The starting design is a nanobody set against a largely helical patch of its target, the CdiI immunity protein domain-containing protein from Actinokineospora globicatena. It meets that patch with all three CDR loops and part of its framework.

Target sequence: MSAADDLDTDLGLVRDFLVEHYRDEPSDDRAATRALDRFNENPPRTARIALAFRRVIDAELPEGDLQRLAFSCTGRDLLTDDDARAYLEHVFEANLFDLAIDDIED

Starting binder sequence: QVQLVESGGGLVQAGGSLRLSCAASRSIDNLVDMGWYRQAPGKQRELVADILTDGRTLYADSVKGRFTIARDNAKNTAYLQMNSLKPEDTAVYYCNAFVFGVPSGNLWGQGTQVTVSS

Folding the sequences together gives this model.
Amino acid sequence: MSAADDLDTDLGLVRDFLVEHYRDEPSDDRAATRALDRFNENPPRTARIALAFRRVIDAELPEGDLQRLAFSCTGRDLLTDDDARAYLEHVFEANLFDLAIDDIED
Amino acid sequence: QVQLVESGGGLVQAGGSLRLSCAASRSIDNLVDMGWYRQAPGKQRELVADILTDGRTLYADSVKGRFTIARDNAKNTAYLQMNSLKPEDTAVYYCNAFVFGVPSGNLWGQGTQVTVSS
């Protein structure tokens, strides 16, 4: 599996998570709360999604890609890729994804 | 697999207009958005415009006020109306769609050339 294939898979996981929990939910707090119920139900899958978020946030993507990702998958119309990256960091923190990763690295 | 087909590119003088179309070969289940990127020689591909299934739109700053994206749900087609074209708009324009819940959900067209002469 190439590094490019891994990033495409990570993008798909991030987009699917955001569409599922954020797109039709105007409250970021409620979105994170609902998503945390799934964290408790399937920790390995949650950790995989958390890792995908980390990789996507840190990736060098074409200009506009992060902005479009946030817009299309969450409905938030952010002004720049940097604003979109900051928003995704907020989502990462609110969903306790750092804890999800730590739970499976042991 | 669903194919995206772009049309409407060509050569136009500065100040002119073109309308690009991106037609899906069949209805797309679980469509999230359709959008346009462009790539000029020697540059990275950049987002131009995006439209959600509920009609909300996003534009790159460089095209705001000049370009309009629209979608015809009945025809499974997105349109990019490009007005007040400038030489710096010269690029290959690519259509893209994202489909929720499938591994190969990122669909690309093959591109259409737009050339704006001064």

All structures and binding outcomes here are computed, and none is measured. Residues are numbered sequentially along each chain, not by an antibody scheme.

The target's Arg68 forms salt bridges with binder Asp33 and Asp50 and hydrogen bonds with binder Tyr37 and Asn96. The binder's Leu52, Arg56 and Leu58, in CDR2, gather around target Phe71, while CDR3 lies along target Arg15, Asp16 and Val19.

In the first step the binder takes L58K and F100Y, and its complex with the target is predicted to form more readily. Like the leucine, binder Lys58 rests against target Gln67 and Phe71, but its charged tip adds a salt bridge to target Asp77 and hydrogen bonds to Gln67 and the Leu78 backbone. In CDR3, Tyr100 stays on target Val19 but leaves Asp16, and the backbone of binder Val99 gains a hydrogen bond to target Arg15. The lysine offers a plausible explanation, though the two effects are not separated. This design becomes the current lead.

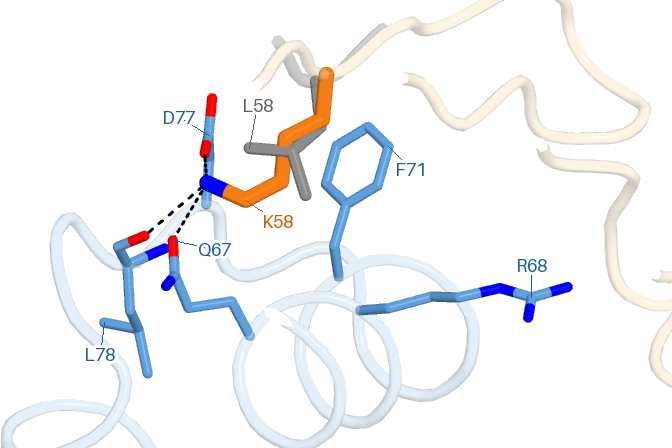
L58K beside target Gln67, Phe71, Asp77 and Leu78, with the old side chain gray, the new one orange and target residues blue. Throughout, dashed lines are the polar contacts of just the one model drawn; the text counts only contacts that most of the models share.

R56I with F98N, compared with the current lead, produces much looser predicted binding. Binder Ile56 still touches target Phe71 but cannot make the salt bridge to target Asp24 that the arginine shows in this lead. In CDR3, Asn98 hydrogen-bonds to target Arg15 but lacks the phenylalanine's contact with target Arg68. Either loss could matter, and the pair is dropped.

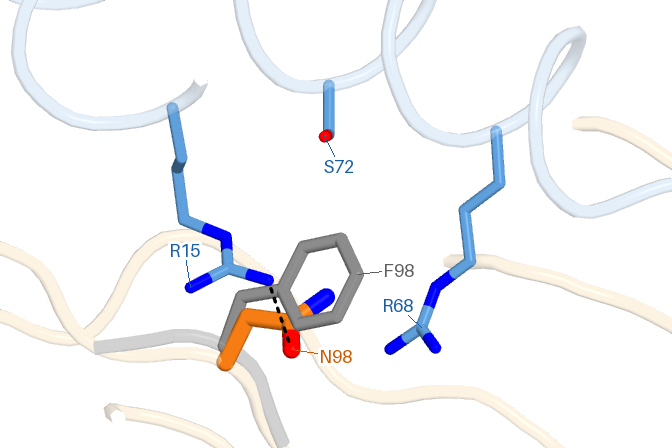
F98N with target Arg15, Arg68 and Ser72.

Modelling G101F against the target places it below the current lead. The backbone of this CDR3 residue keeps its hydrogen bond to target Asp16, and the new ring lies against target Asp16 and Glu20. The added contact may be a poor bargain, since a nonpolar ring keeps water from carboxylates without supplying hydrogen bonds. Glycine stays.

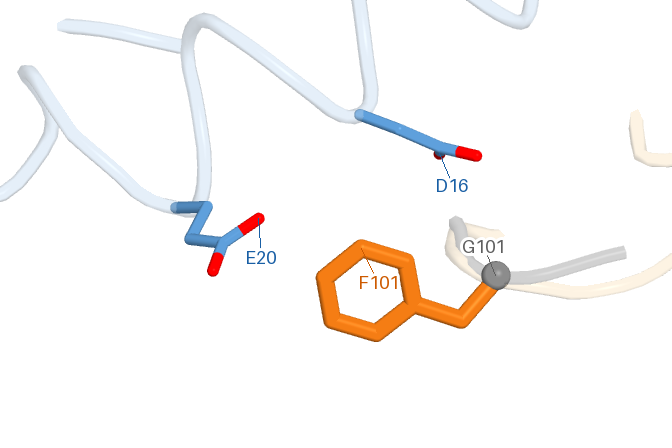
G101F with target Asp16 and Glu20.

Making V32I and K58L together is predicted to disfavor binding. In CDR1, Ile32 touches target Val19 and Ser72 just as valine does. Binder Leu58 keeps its packing but gives up the lysine's polar links to target Gln67, Asp77 and Leu78, and the bond from binder Val99 to target Arg15 also disappears. This fits a useful role for lysine, although V32I may share the cost. Neither is kept.

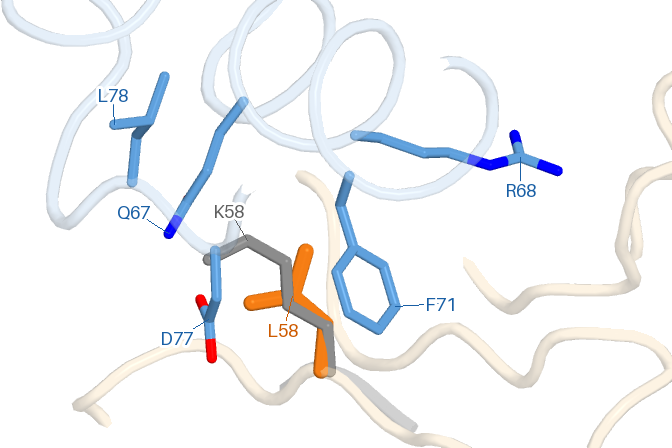
K58L with target Gln67, Phe71, Asp77 and Leu78.

If the binder undergoes F98M, the complex is expected to form more readily. Met98 lies against target Arg15 and Arg68 as the ring does, and its flexible chain may fit better between them. Binder Asp50 gains a hydrogen bond to target Ser72 while losing its salt bridge to Arg68, the backbone of binder Val102 bonds to target Arg15, and binder Val32 leaves target Val19. This variant is now the current lead.

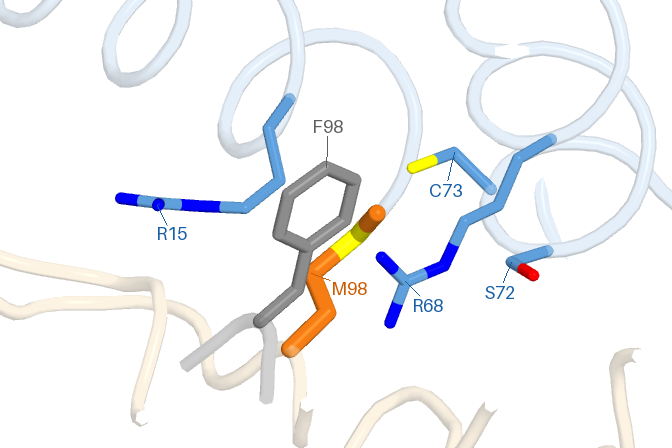
F98M with target Arg15, Arg68, Ser72 and Cys73.

Next, L52D with N96W gives much looser predicted binding than the current lead. In the lead, binder Leu52 covers target Phe71 and Ser72, and binder Asn96 hydrogen-bonds to target Arg68. The variant cannot be placed reliably, so its contacts are unknown. A charge against the aromatic ring or a bulky indole beside the arginine could each be responsible, and both replacements are discarded.

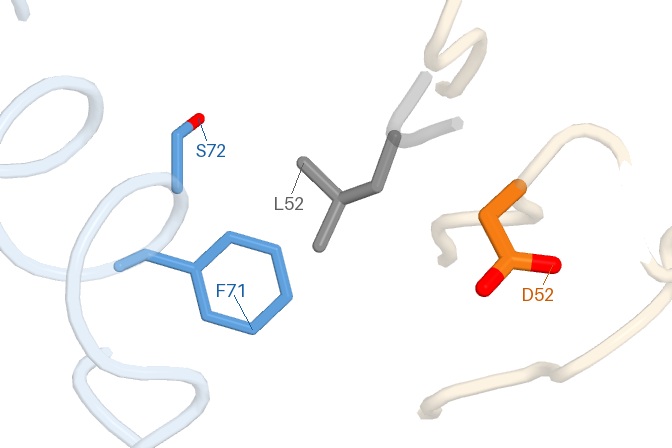
L52D with target Phe71 and Ser72.

The prediction for D33L with G101A falls far below the current lead, with no dependable bound arrangement. Leucine cannot reproduce binder Asp33's salt bridge to target Arg68 or its hydrogen bond to target Ser72. Alanine may also restrict the CDR3 backbone where Gly101 bonds to target Asp16. The lead is unchanged.

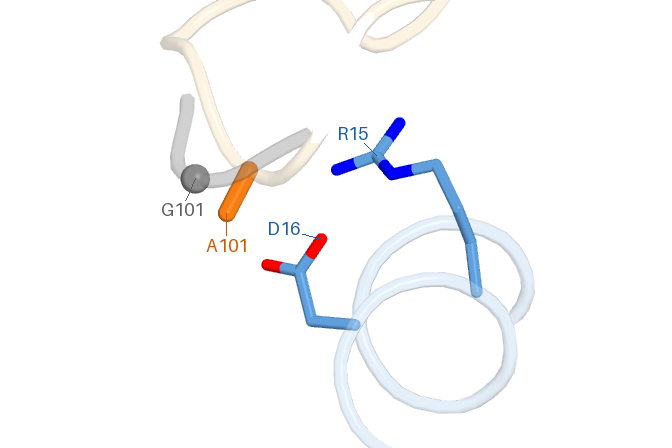
G101A laid onto the earlier design's pose, with target Arg15 and Asp16.

R56Y in the binder's CDR2 strongly disfavors binding in the model and is set aside. Arg56 only grazes target Phe71 and Gly75 in the current lead, and the variant has no trustworthy placement, so the contacts do not explain a loss this large. The arginine's charge may help on such an acidic target.

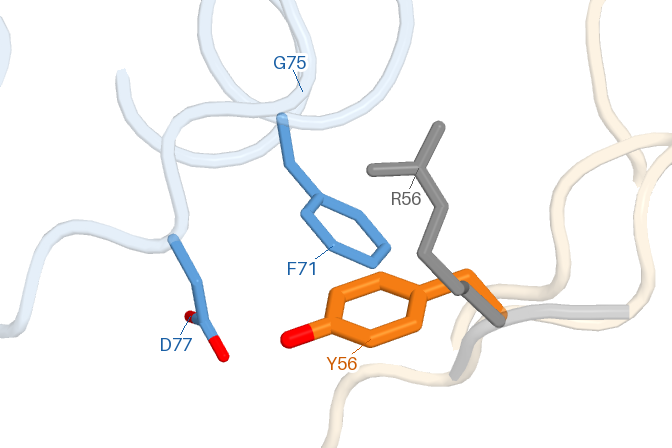
R56Y laid onto the earlier design's pose, with target Phe71, Gly75 and Asp77.

With D33E, the complex is predicted to form far less readily, and the binder's position becomes uncertain. Glutamate keeps the charge and adds just one methylene. That suggests the binder needs aspartate's particular reach to engage target Arg68 and Ser72 at once, and Asp33 remains.

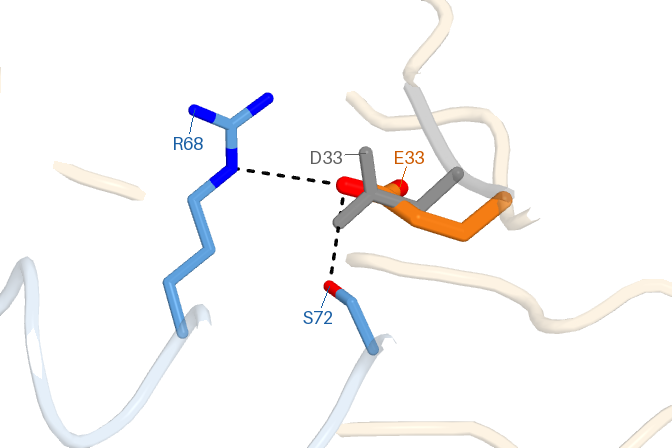
D33E with target Arg68 and Ser72.

Combining L52D and K58Y produces far looser computed binding than the current lead and no credible docked structure. Both original side chains lie against target Phe71, and binder Lys58 also pairs with target Asp77. The step puts an acid in a nonpolar role and removes a complementary charge, either of which could explain the result. It is not carried forward.

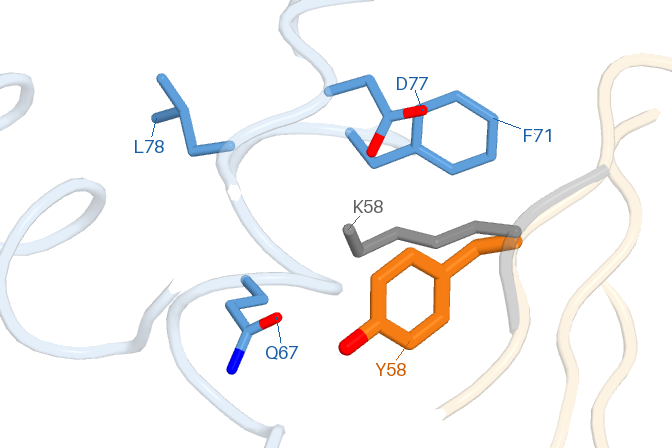
K58Y laid onto the earlier design's pose, with target Gln67, Phe71, Asp77 and Leu78.

Modelling puts L31M with G105S far below the current lead, which stands. Binder Leu31 and Gly105 only brush target Arg23 and Arg15, respectively, and neither new residue holds a lasting contact. Elsewhere, binder Val99 and Val102 lose their backbone bonds to target Arg15, and binder Met98 leaves target Arg68. New links from binder Ser104 to target Asp16 and binder Asp50 to target Arg68 apparently do not compensate. Residues at the rim may thus matter through loop shape.

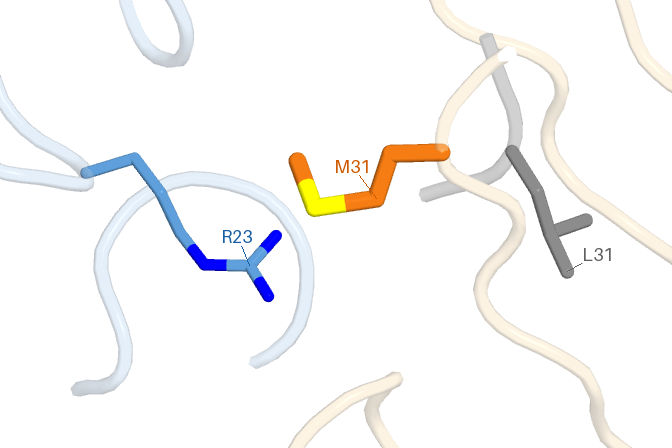
L31M with target Arg23.

The replacement K58D is predicted to disfavor binding heavily, leaving no well-defined complex. Binder Lys58 pairs with target Asp77 and donates a hydrogen bond to the target's Leu78 backbone. Aspartate cannot take over that role and would probably repel Asp77, so lysine is retained.

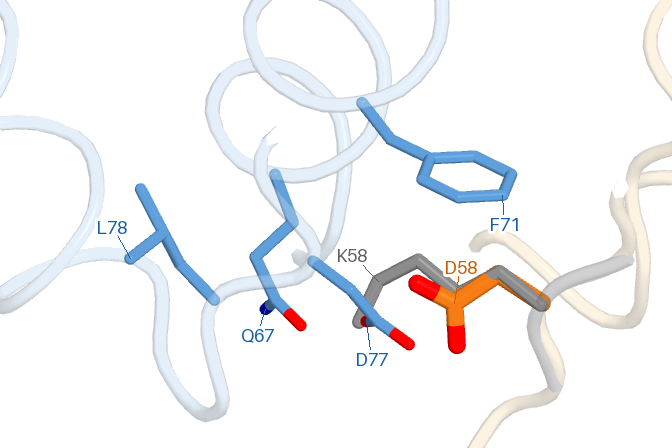
K58D laid onto the earlier design's pose, with target Gln67, Phe71, Asp77 and Leu78.

If the binder takes D33I and D50E, the complex is expected to form much less readily. Both aspartates contact target Arg68 and Ser72 in the current lead, while the variant's contacts cannot be established. Isoleucine removes a salt-bridging group, and glutamate moves the neighboring charge outward. The first change may be enough, but this step cannot tell them apart, and neither is adopted.

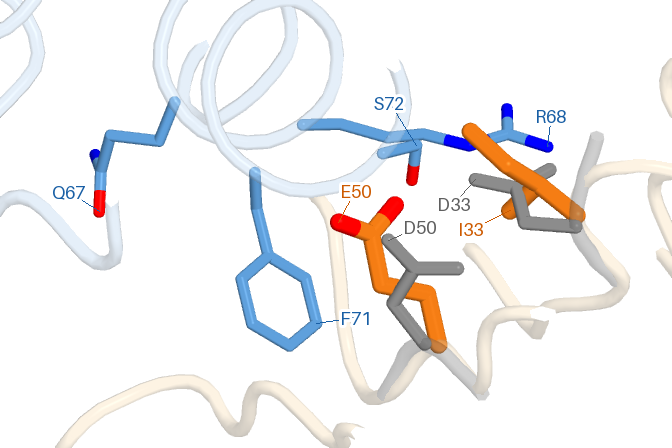
D33I and D50E laid onto the earlier design's pose, with target Gln67, Arg68, Phe71 and Ser72.

K58F, set against the current lead, yields much looser predicted binding and no reliable placement. A ring could in principle pack with target Phe71, but it offers nothing to target Asp77 or the Leu78 backbone. Since the earlier variant with leucine here suffers less, the ring's bulk may add to the penalty. Lysine again stays.

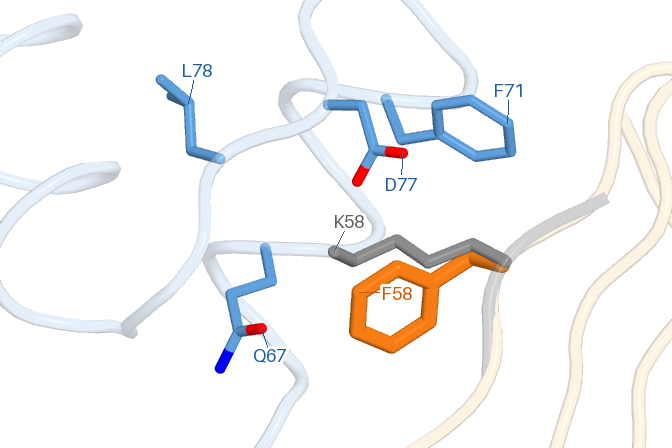
K58F laid onto the earlier design's pose, with target Gln67, Phe71, Asp77 and Leu78.

The prediction for D50W with V99I places it above the current lead. Binder Trp50, in CDR2, spreads across target Gln67, Arg68 and Phe71 and still hydrogen-bonds to Ser72, while binder Ile99 keeps the backbone bond to target Arg15. Binder Asp33 now also packs against target Arg68, and binder Arg56 bonds to the backbone of target Gly75. The framework loses a backbone bond to target Glu63, but also the like-charge approach of binder Glu46 to that residue. The indole's broad contact is a plausible source of the gain, though V99I may contribute. Both pass into the current lead.

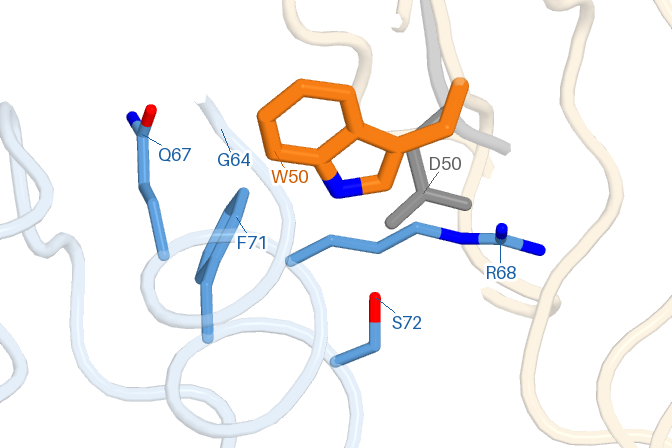
D50W with target Gln67, Arg68, Phe71 and Ser72.

D33G within CDR1 strongly disfavors predicted binding and is rejected. Glycine makes no persistent target contact, so the salt bridge to target Arg68 and the hydrogen bond to target Ser72 are gone, and binder Trp50 slips off target Gln67. Extra framework packing from Tyr37 and Arg45 seems a poor substitute.

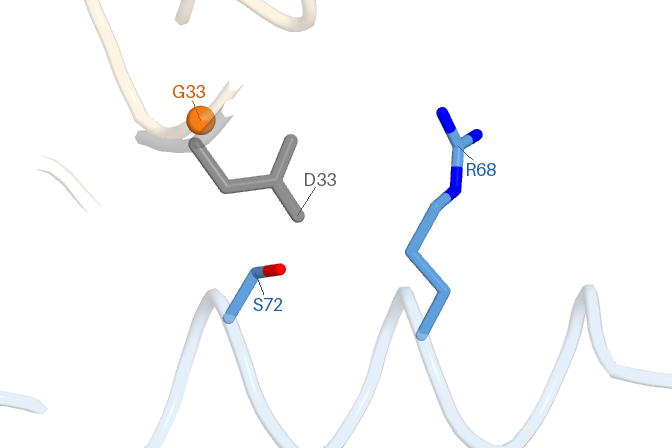
D33G with target Arg68 and Ser72.

With V32I and L52W, the complex is predicted to form far less readily, and the current lead is kept. Binder Val32 fits against target Ser72 and Cys73, and binder Leu52 against target Phe71 and Ser72. Enlarging both may crowd this patch, but the variant's position is too uncertain to confirm that.

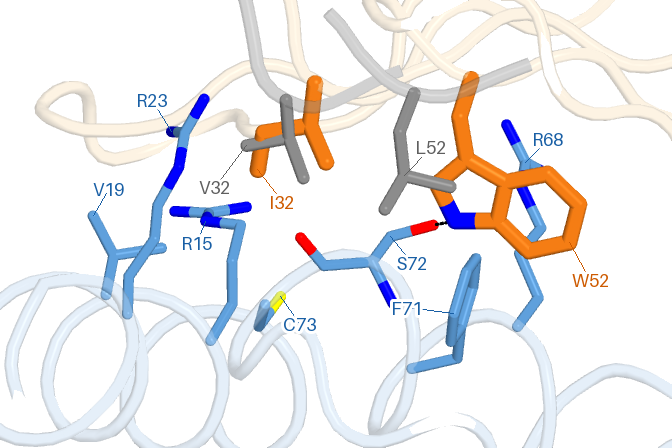
V32I and L52W with target Val19, Phe71, Ser72, Cys73 and nearby residues.

The best design overall carries D50W, L58K, F98M, V99I and F100Y. It is predicted to bind far better than the start, and its interface is modelled with confidence.

Final binder sequence: QVQLVESGGGLVQAGGSLRLSCAASRSIDNLVDMGWYRQAPGKQRELVAWILTDGRTKYADSVKGRFTIARDNAKNTAYLQMNSLKPEDTAVYYCNAMIYGVPSGNLWGQGTQVTVSS

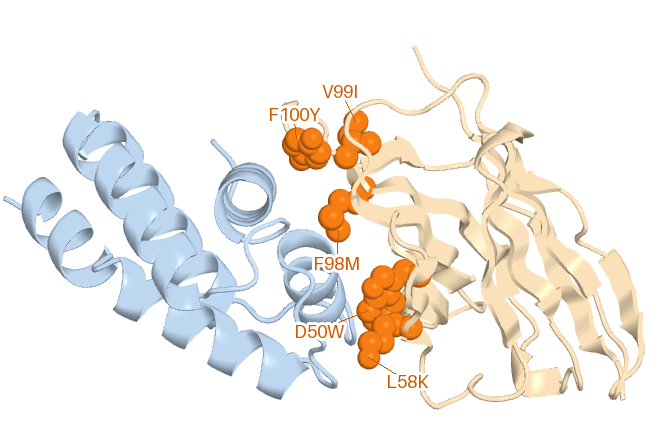
The whole final complex, with the target pale blue, the binder pale orange and side chains that differ from the start as orange spheres.

The predictions favor a binder built around the target's Arg68, Phe71 and Ser72. Binder position 33 calls for aspartate, as both lengthening and removing that side chain are costly, and binder Tyr37 and Asn96 supply further hydrogen bonds to Arg68. Around Phe71, the favored binder has tryptophan at 50, leucine at 52, and long, positive side chains at 56 and 58, with Lys58 reaching target Asp77. In CDR3, flexible methionine is preferred to phenylalanine at 98, Tyr100 covers target Val19, and the backbone bonds to target Arg15 and Asp16.

The same predictions argue against aspartate or phenylalanine at binder position 58, tyrosine at 56 and phenylalanine at 101. Less certainly, because they appear only in paired replacements, they also discourage charge or extra bulk at 52 and changes at the rim that disturb the CDR3 backbone's hold on target Arg15.